Minibinder variants against a bacterial lipopolysaccharide kinase

The target is a bacterial lipopolysaccharide kinase, with this sequence: MLHYNINPEYKSLIKEFRDIKTWFHKEGTTIYKIRNEIKIIEIDRLRLCVKSFGRPNIINKFVYAWLRKSKAQRSFINSEKLLKLGIETPEPIAWLEFRDRFGFITHSYYISLYQEHAFTFEGVFGKDLAAREDIIRDFAHYAWEQLHLKGVEHLDLGQGNILVRPHAERWHFSLVDTNRMRFNRKKLRRRGFVNLRRLGGSPIEMSMLANYYAEAKNKNPFWGIIQLSFYKLRFQTLRSLRKAITKPFIYLLPAH

The starting binder has this sequence: MDEDSNSTPEEDQELRKAQEKLVKMFKFNVKNFGPNKRFRESLKEQLNYLIKQADKNSKNVSKKNREWFKRELRELLKELDKYD

Predicted complex (target, then binder):
């Protein structure tokens, strides 16, 4: 039994999408495959990004059957919300859920347009890239102006989930992996620095980000560096304390 | 004598409170995790970077506050060097 929604501008593609279980396995170029598989597939001269979600575990089978929207459905809905707020994300086309006779999800897919980009933030942090600081500056302004001021929080904001492209002598950003988003988060105007701690850049790179983020807010840039450094170190401290409690203290002694 | 800082006394005091919290967290990490080589190297990198940033941001922090901060961070680096 197929449940779906499709962007009206693309509803002529629904015939193709009904057979997605058949052709997804056989077609396209896999760009990611751990728990989920992402393929780029061409249909009617459109390059589509098709994300196949893994089968839910036993507990989540019941949750998604009866209690809440699937990852595919949330990806679609959240991407539409981003676009309505003027925040770039690959254009959402459809979500599809195949359910067995008991209502459990067997297969689910989120389909968006493939968006041309130079790289993700994985291509920025830790690289000897001439434009690195300019990209970080433009991203810091983007994060404040487009995300935090608008109350938008990406709960999995990491380097691989930020598409980077040049346009009109600036750097532009697009969010992917949108199933875990929060909206109307007024706290981000004061606490947006916490959201940035997860990007995983080097101390120098995170400092650049903090400086330019404070600049975007008309705040003291040094205060921004101190705040980001504190939250990063706090996270590291808490992680290290968990390891010390769950492991023998021998791991705290000097290694040889 | 007036410093070359553009911050108000209120802004500098808010900054100082944030710096004190950060230094306290570093003190905890140096004491408890400084013997671990990988963690020690990470802490040294972070401390050295913050010292450089304090100088780079001399217009954004009072001289008194900047020198206090650098002194605290250098003391922590010396403590970490004892484990080498």
């Amino acid at each position: 039994m197929l449940h779906y929604n499709i962007n009206p501008e693309y509803k002529s593609l629904i015939k193709e999408f009904r057979d997605i279980k058949t052709w997804f396995h056989k077609e396209g170029t896999t760009i990611y495959k751990i728990r989920n598989e992402i393929k780029i597939i061409e249909i009617d001269r459109l390059r589509l990004c098709v994300k196949s979600f893994g089968r839910p575990n036993i507990i989540n089978k019941f949750v998604y059957a009866w209690l809440r929207k699937s990852k595919a459905q949330r990806s679609f809905i959240n991407s539409e919300k981003l676009l309505k707020l003027g925040i770039e994300t690959p254009e959402p086309i459809a979500w599809l859920e195949f359910r067995d006779r008991f209502g459990f999800i067997t297969h689910s897919y989120y389909i968006s347009l493939y968006q041309e980009h130079a790289f993700t933030f994985e291509g920025v942090f830790g690289k000897d890239l001439a434009a690195r600081e300019d990209i970080i500056r433009d991203f810091a302004h983007y994060a404040w102006e487009q995300l935090h001021l608008k109350g938008v929080e990406h709960l999995d904001l990491g380097q691989g989930n930020i598409l980077v492209r040049p346009h009109a002598e600036r750097w532009h950003f697009s969010l992917v992996d949108t199933n875990r988003m929060r909206f109307n988060r007024k706290k981000l105007r004061r606490r947006g620095f916490v959201n940035l701690r997860r990007l995983g850049g080097s101390p120098i790179e995170m400092s650049m980000l903090a400086n330019y983020y404070a600049e975007a807010k008309n705040k003291n840039p040094f205060w921004g560096i101190i705040q980001l450094s504190f939250y990063k170190l706090r996270f590291q401290t808490l992680r290290s304390l968990r390891k010390a409690i769950t492991k023998p203290f021998i791991y705290l002694l000097p290694a040889h | 004598m007036d410093e070359d800082s553009n911050s108000t006394p209120e802004e500098d005091q808010e900054l100082r409170k944030a710096q004190e919290k950060l230094v306290k967290m570093f003190k905890f990490n140096v004491k408890n995790f400084g013997p671990n080589k990988r963690f020690r190297e990470s802490l040294k990198e972070q401390l050295n970077y913050l010292i450089k940033q304090a100088d780079k941001n001399s217009k954004n922090v009072s001289k008194k506050n900047r020198e206090w901060f650098k002194r605290e961070l250098r003391e922590l680096l010396k403590e970490l060097d004892k484990y080498d």

Every structure and every effect on binding described here is a computed estimate, presumably reasonable but not measured.

The first variant combines N29→I in the binder's first helix with Y49→K in its second. N29 hydrogen-bonds to target T237, while Y49 rests on target P203 and hydrogen-bonds to target S207. The variant is predicted to associate less readily than the starting design, which remains the incumbent. I29 shifts to target L233, K49 finds no stable partner, and binder F28 and F33 lose touch with target T237 and S240, respectively. The lost hydrogen bonds and packing probably contribute, but neither replacement can be blamed alone.

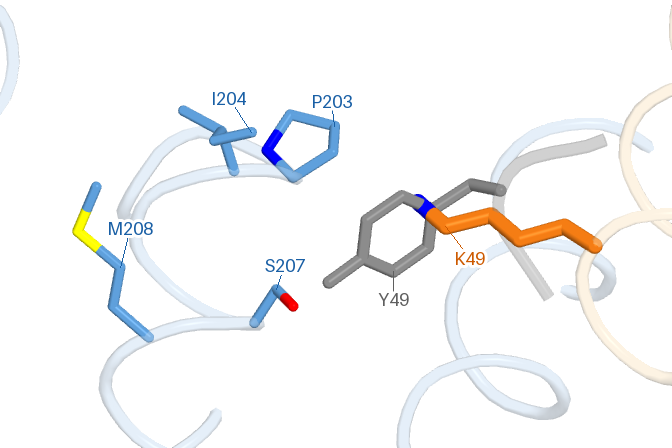
Y49→K near target P203, I204, S207 and M208, with the old side chain gray, the new one orange and target residues blue. The close-ups each come from a single predicted structure, whose polar contacts are dashed; the discussion ignores those that don't recur across predictions.

K21→E reverses the charge of a first-helix residue lying against target F230. In predicted binding, this variant is no different from the incumbent, and K21 stays. E21 only grazes the ring, which suggests that this contact contributes little.

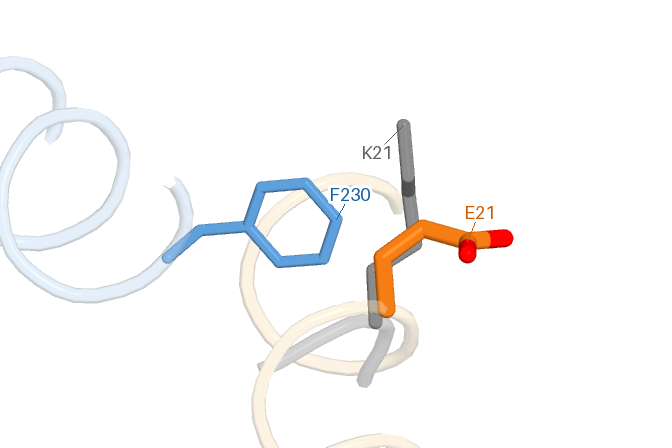
K21→E beside target F230.

M25→Y replaces a first-helix methionine that spans target F230, L233, R234 and T237. The binder bearing it is expected to perform like the incumbent, so M25 remains. Tyrosine gives up target T237 but keeps the rest, so this stretch of target helix seems to accept a ring as well as a flexible chain.

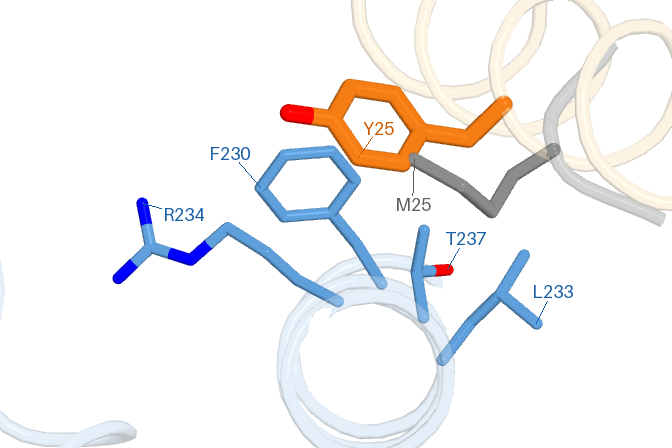
M25→Y among target F230, L233, R234 and T237.

E14→D and F26→A shorten first-helix side chains, of which E14 brushes target W223 and F26 leans on target L233. When both are introduced, modelled binding holds steady, and neither is kept. D14 has no lasting contact, and A26 scarcely reaches target L233. Binder N60 picks up target P221, while binder Y49 loses target P203 and its hydrogen bond to target S207. Neither original side chain appears essential.

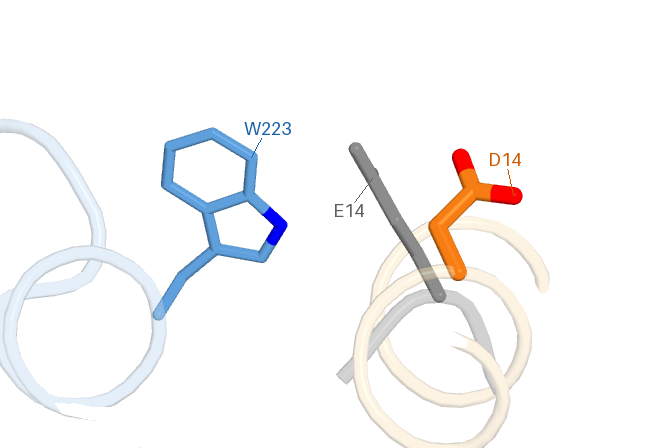
E14→D near target W223.

L15→I moves the branch point of a first-helix side chain that sits against target F222 and W223. This variant is predicted to associate more readily and becomes the incumbent. I15 keeps both aromatic partners and adds target N220, while binder E14 settles onto target W223 and binder A18 onto target I226. The altered shape may seat the helix more snugly on this hydrophobic patch.

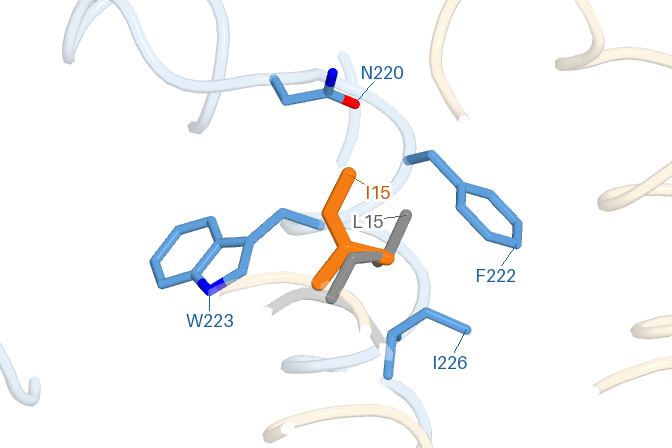
L15→I with target N220, F222, W223 and I226.

N29→A removes the amide that hydrogen-bonds to target T237, and K52→F accompanies it at a second-helix position with no stable target contact. The variant is a stronger predicted binder than the incumbent, and both replacements carry forward. A29 only skims target L233 and T237, and F52 has no steady partner. Binder F33 now reaches target T237 and binder F39 lies on target Q236 and S240, although Y49 loses its hydrogen bond to target S207. A small residue at 29 may let the nearby phenylalanines close in, but the contributions of the two replacements cannot be separated.

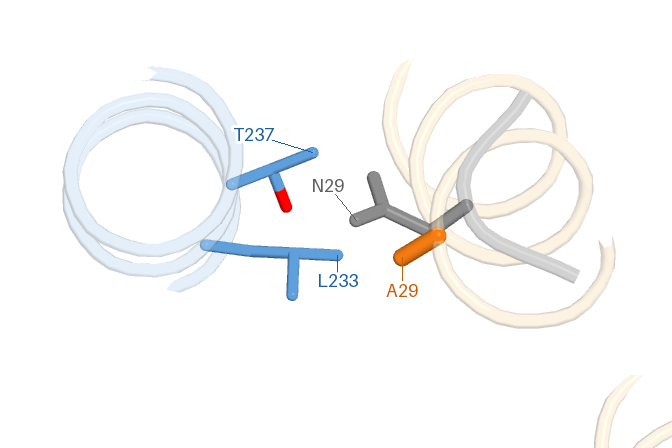
N29→A beside target L233 and T237.

Y49→F takes the hydroxyl off a ring that now covers target P203, I204 and S207. The binder bearing it performs like the incumbent in the predictions, and Y49 stays. F49 covers the same residues, though binder E45 slips off target P203. The hydroxyl seems dispensable, consistent with its hydrogen bond having already gone.

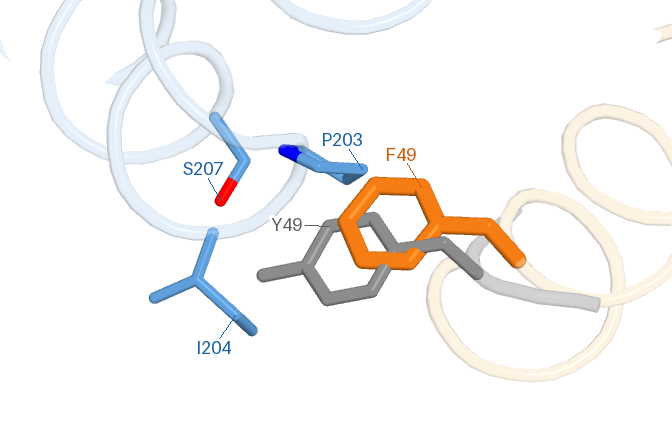
Y49→F with target P203, I204 and S207.

F52→Y adds a hydroxyl to a ring that has no regular contact with the target. With this replacement, computed binding holds steady, and F52 is retained. Y52 also stays clear of the target, which likely explains the indifference.

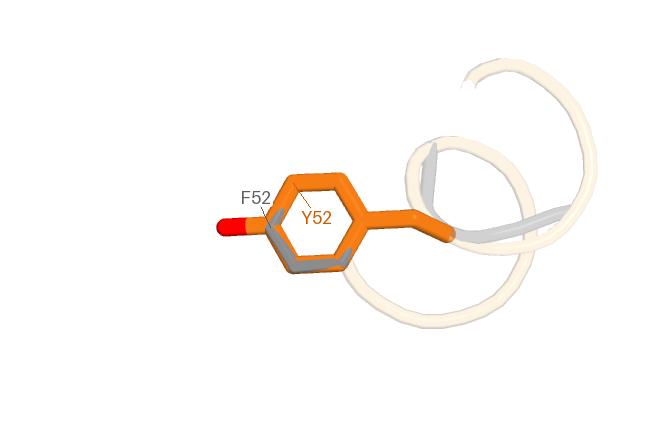
F52→Y, with no target residue close enough to be drawn.

M25→E puts an acid where methionine meets target F230, L233, R234 and T237. The variant is expected to associate as readily as the incumbent and is not adopted. E25 still lies along target F230, L233 and R234, forming a salt bridge with that arginine and a hydrogen bond to target T237. These polar gains may only repay the cost of taking a carboxylate partly out of water.

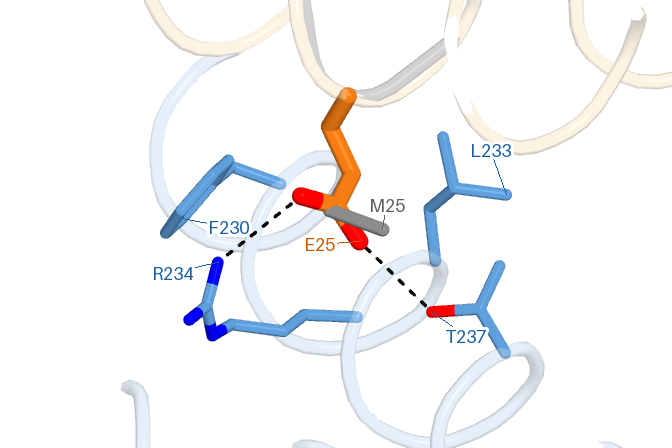
M25→E among target F230, L233, R234 and T237.

A29→E lengthens and charges a side chain that hardly reaches target L233 and T237. Its predicted binding is no different from the incumbent's, so A29 remains. E29 presses against both residues and hydrogen-bonds to the threonine, but binder F33 loses target T237, and binder F39 loses target Q236 and S240. Direct contact seems to come at the expense of the neighbouring rings.

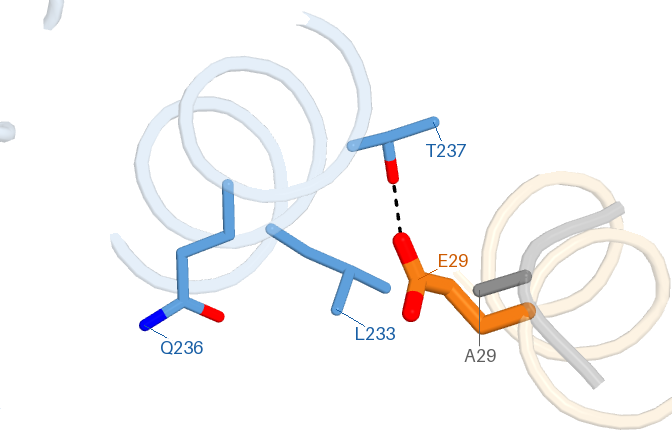
A29→E near target L233, Q236 and T237.

Y49→W enlarges the ring over target P203, I204 and S207, while N60→L changes a second-helix residue with a backbone hydrogen bond to target N220. The binder bearing both is predicted to match the incumbent, and neither is kept. W49 holds the same partners and hydrogen-bonds to target S207. L60 preserves the backbone bond and adds packing against target P221 and F222. The contacts do not explain why these additions bring no benefit.

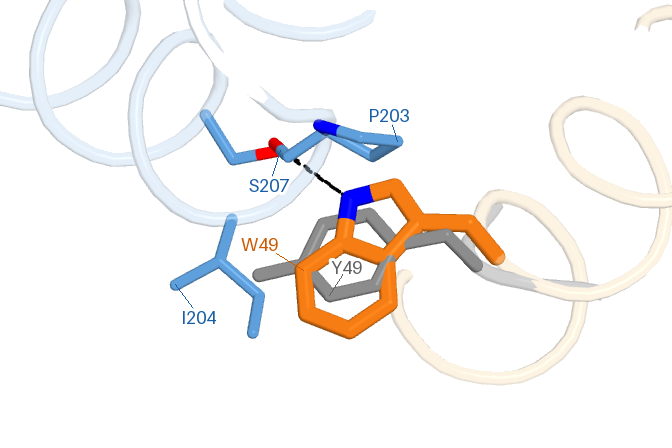
Y49→W with target P203, I204 and S207.

Y49→T exchanges that same ring on target P203, I204 and S207 for a short, branched side chain. When it is introduced, predicted binding improves, making this variant the incumbent. T49 retains target P203 and I204, while binder F52 now reaches target I204 and binder Q53 meets target S207. Threonine plausibly makes room for its neighbours, which the aromatic residues do not, while keeping a foothold that lysine lacks.

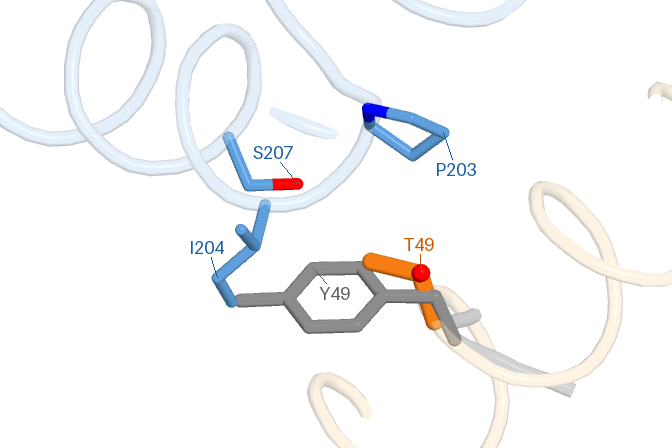
Y49→T with target P203, I204 and S207.

F52→M replaces the ring now resting on target I204. This variant is modelled as binding about as strongly as the incumbent, and F52 stays. Methionine reaches the same isoleucine, suggesting that either large hydrophobic side chain serves.

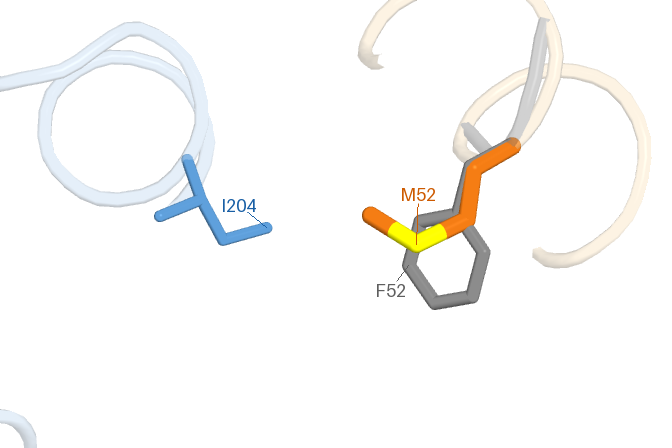
F52→M beside target I204.

F28→Y alters a first-helix ring on target T237 and L241, and V61→G removes a loop side chain touching target F222. The binder bearing the pair is expected to perform like the incumbent, which is retained. Y28 keeps the ring's partners, G61 has no stable contact, and F69 in the binder's third helix loses target I226. The lost contacts may be peripheral, unless the replacements offset each other.

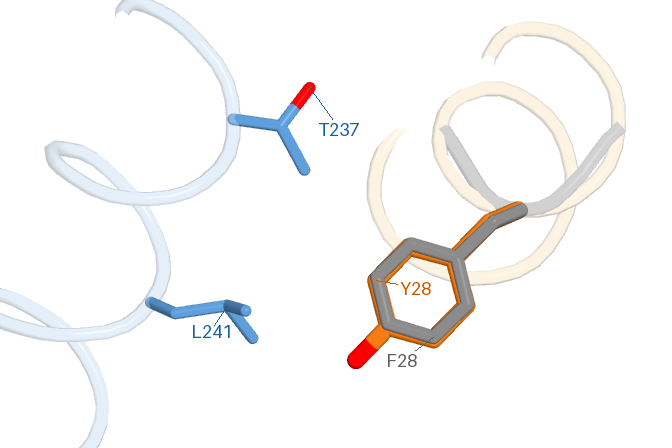
F28→Y beside target T237 and L241.

I15→T places a smaller, polar residue where isoleucine meets target N220, F222 and W223, while V61→F enlarges the loop residue on target F222. With both introduced, computed binding holds steady, and neither carries forward. T15 keeps only target F222, which binder F61 and Q19 also touch, and binder L50 loses target S229. Packing around target F222 may compensate for what threonine gives up, though no variant tests this separately.

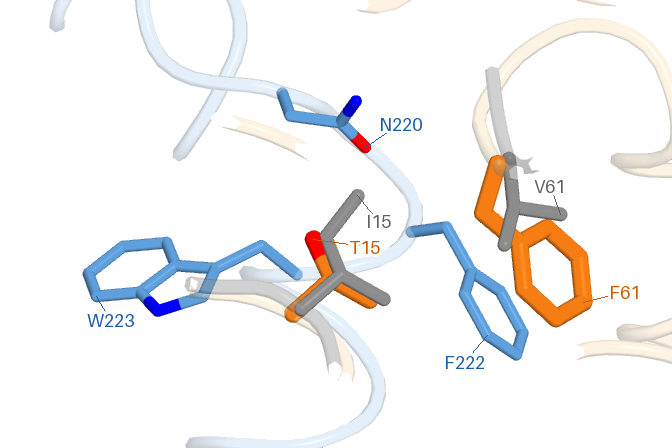
I15→T and V61→F with target N220, F222 and W223.

The best design overall carries L15→I, N29→A, Y49→T and K52→F. It is predicted to bind far better than the start, through a confidently modelled interface, and has this sequence: MDEDSNSTPEEDQEIRKAQEKLVKMFKFAVKNFGPNKRFRESLKEQLNTLIFQADKNSKNVSKKNREWFKRELRELLKELDKYD

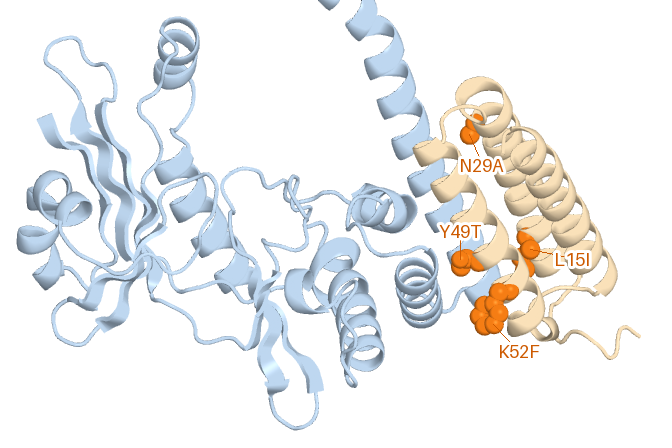
The whole final complex, with the target pale blue, the binder pale orange and side chains that differ from the start as orange spheres.

The predictions favor a binder that lays mostly hydrophobic side chains along the target helix running through F222 to L241. Binder I15 covers target F222 and W223, where isoleucine is preferred to leucine. Binder L22 and M25 cover the middle, around target I226, F230 and L233, and position 25 also accepts tyrosine or glutamate. Binder F28, F33 and F39 cover the end around target T237, S240 and L241, while binder S42 and Q46 hydrogen-bond to target Q236. Of these binder residues, L22, F33, F39, S42 and Q46 are never varied, so their importance is inferred from contacts alone.

Near target P203 and I204, the predictions favor threonine over an aromatic ring at binder position 49, with phenylalanine or methionine at 52. Alanine at binder position 29 appears to leave room for nearby rings, although glutamate fares similarly. The combination to avoid is isoleucine at 29 with lysine at 49. Extra bulk, hydrogen bonds or a salt bridge do not in themselves improve predicted binding here, and the favored variants are those in which neighbouring binder residues also settle against the target.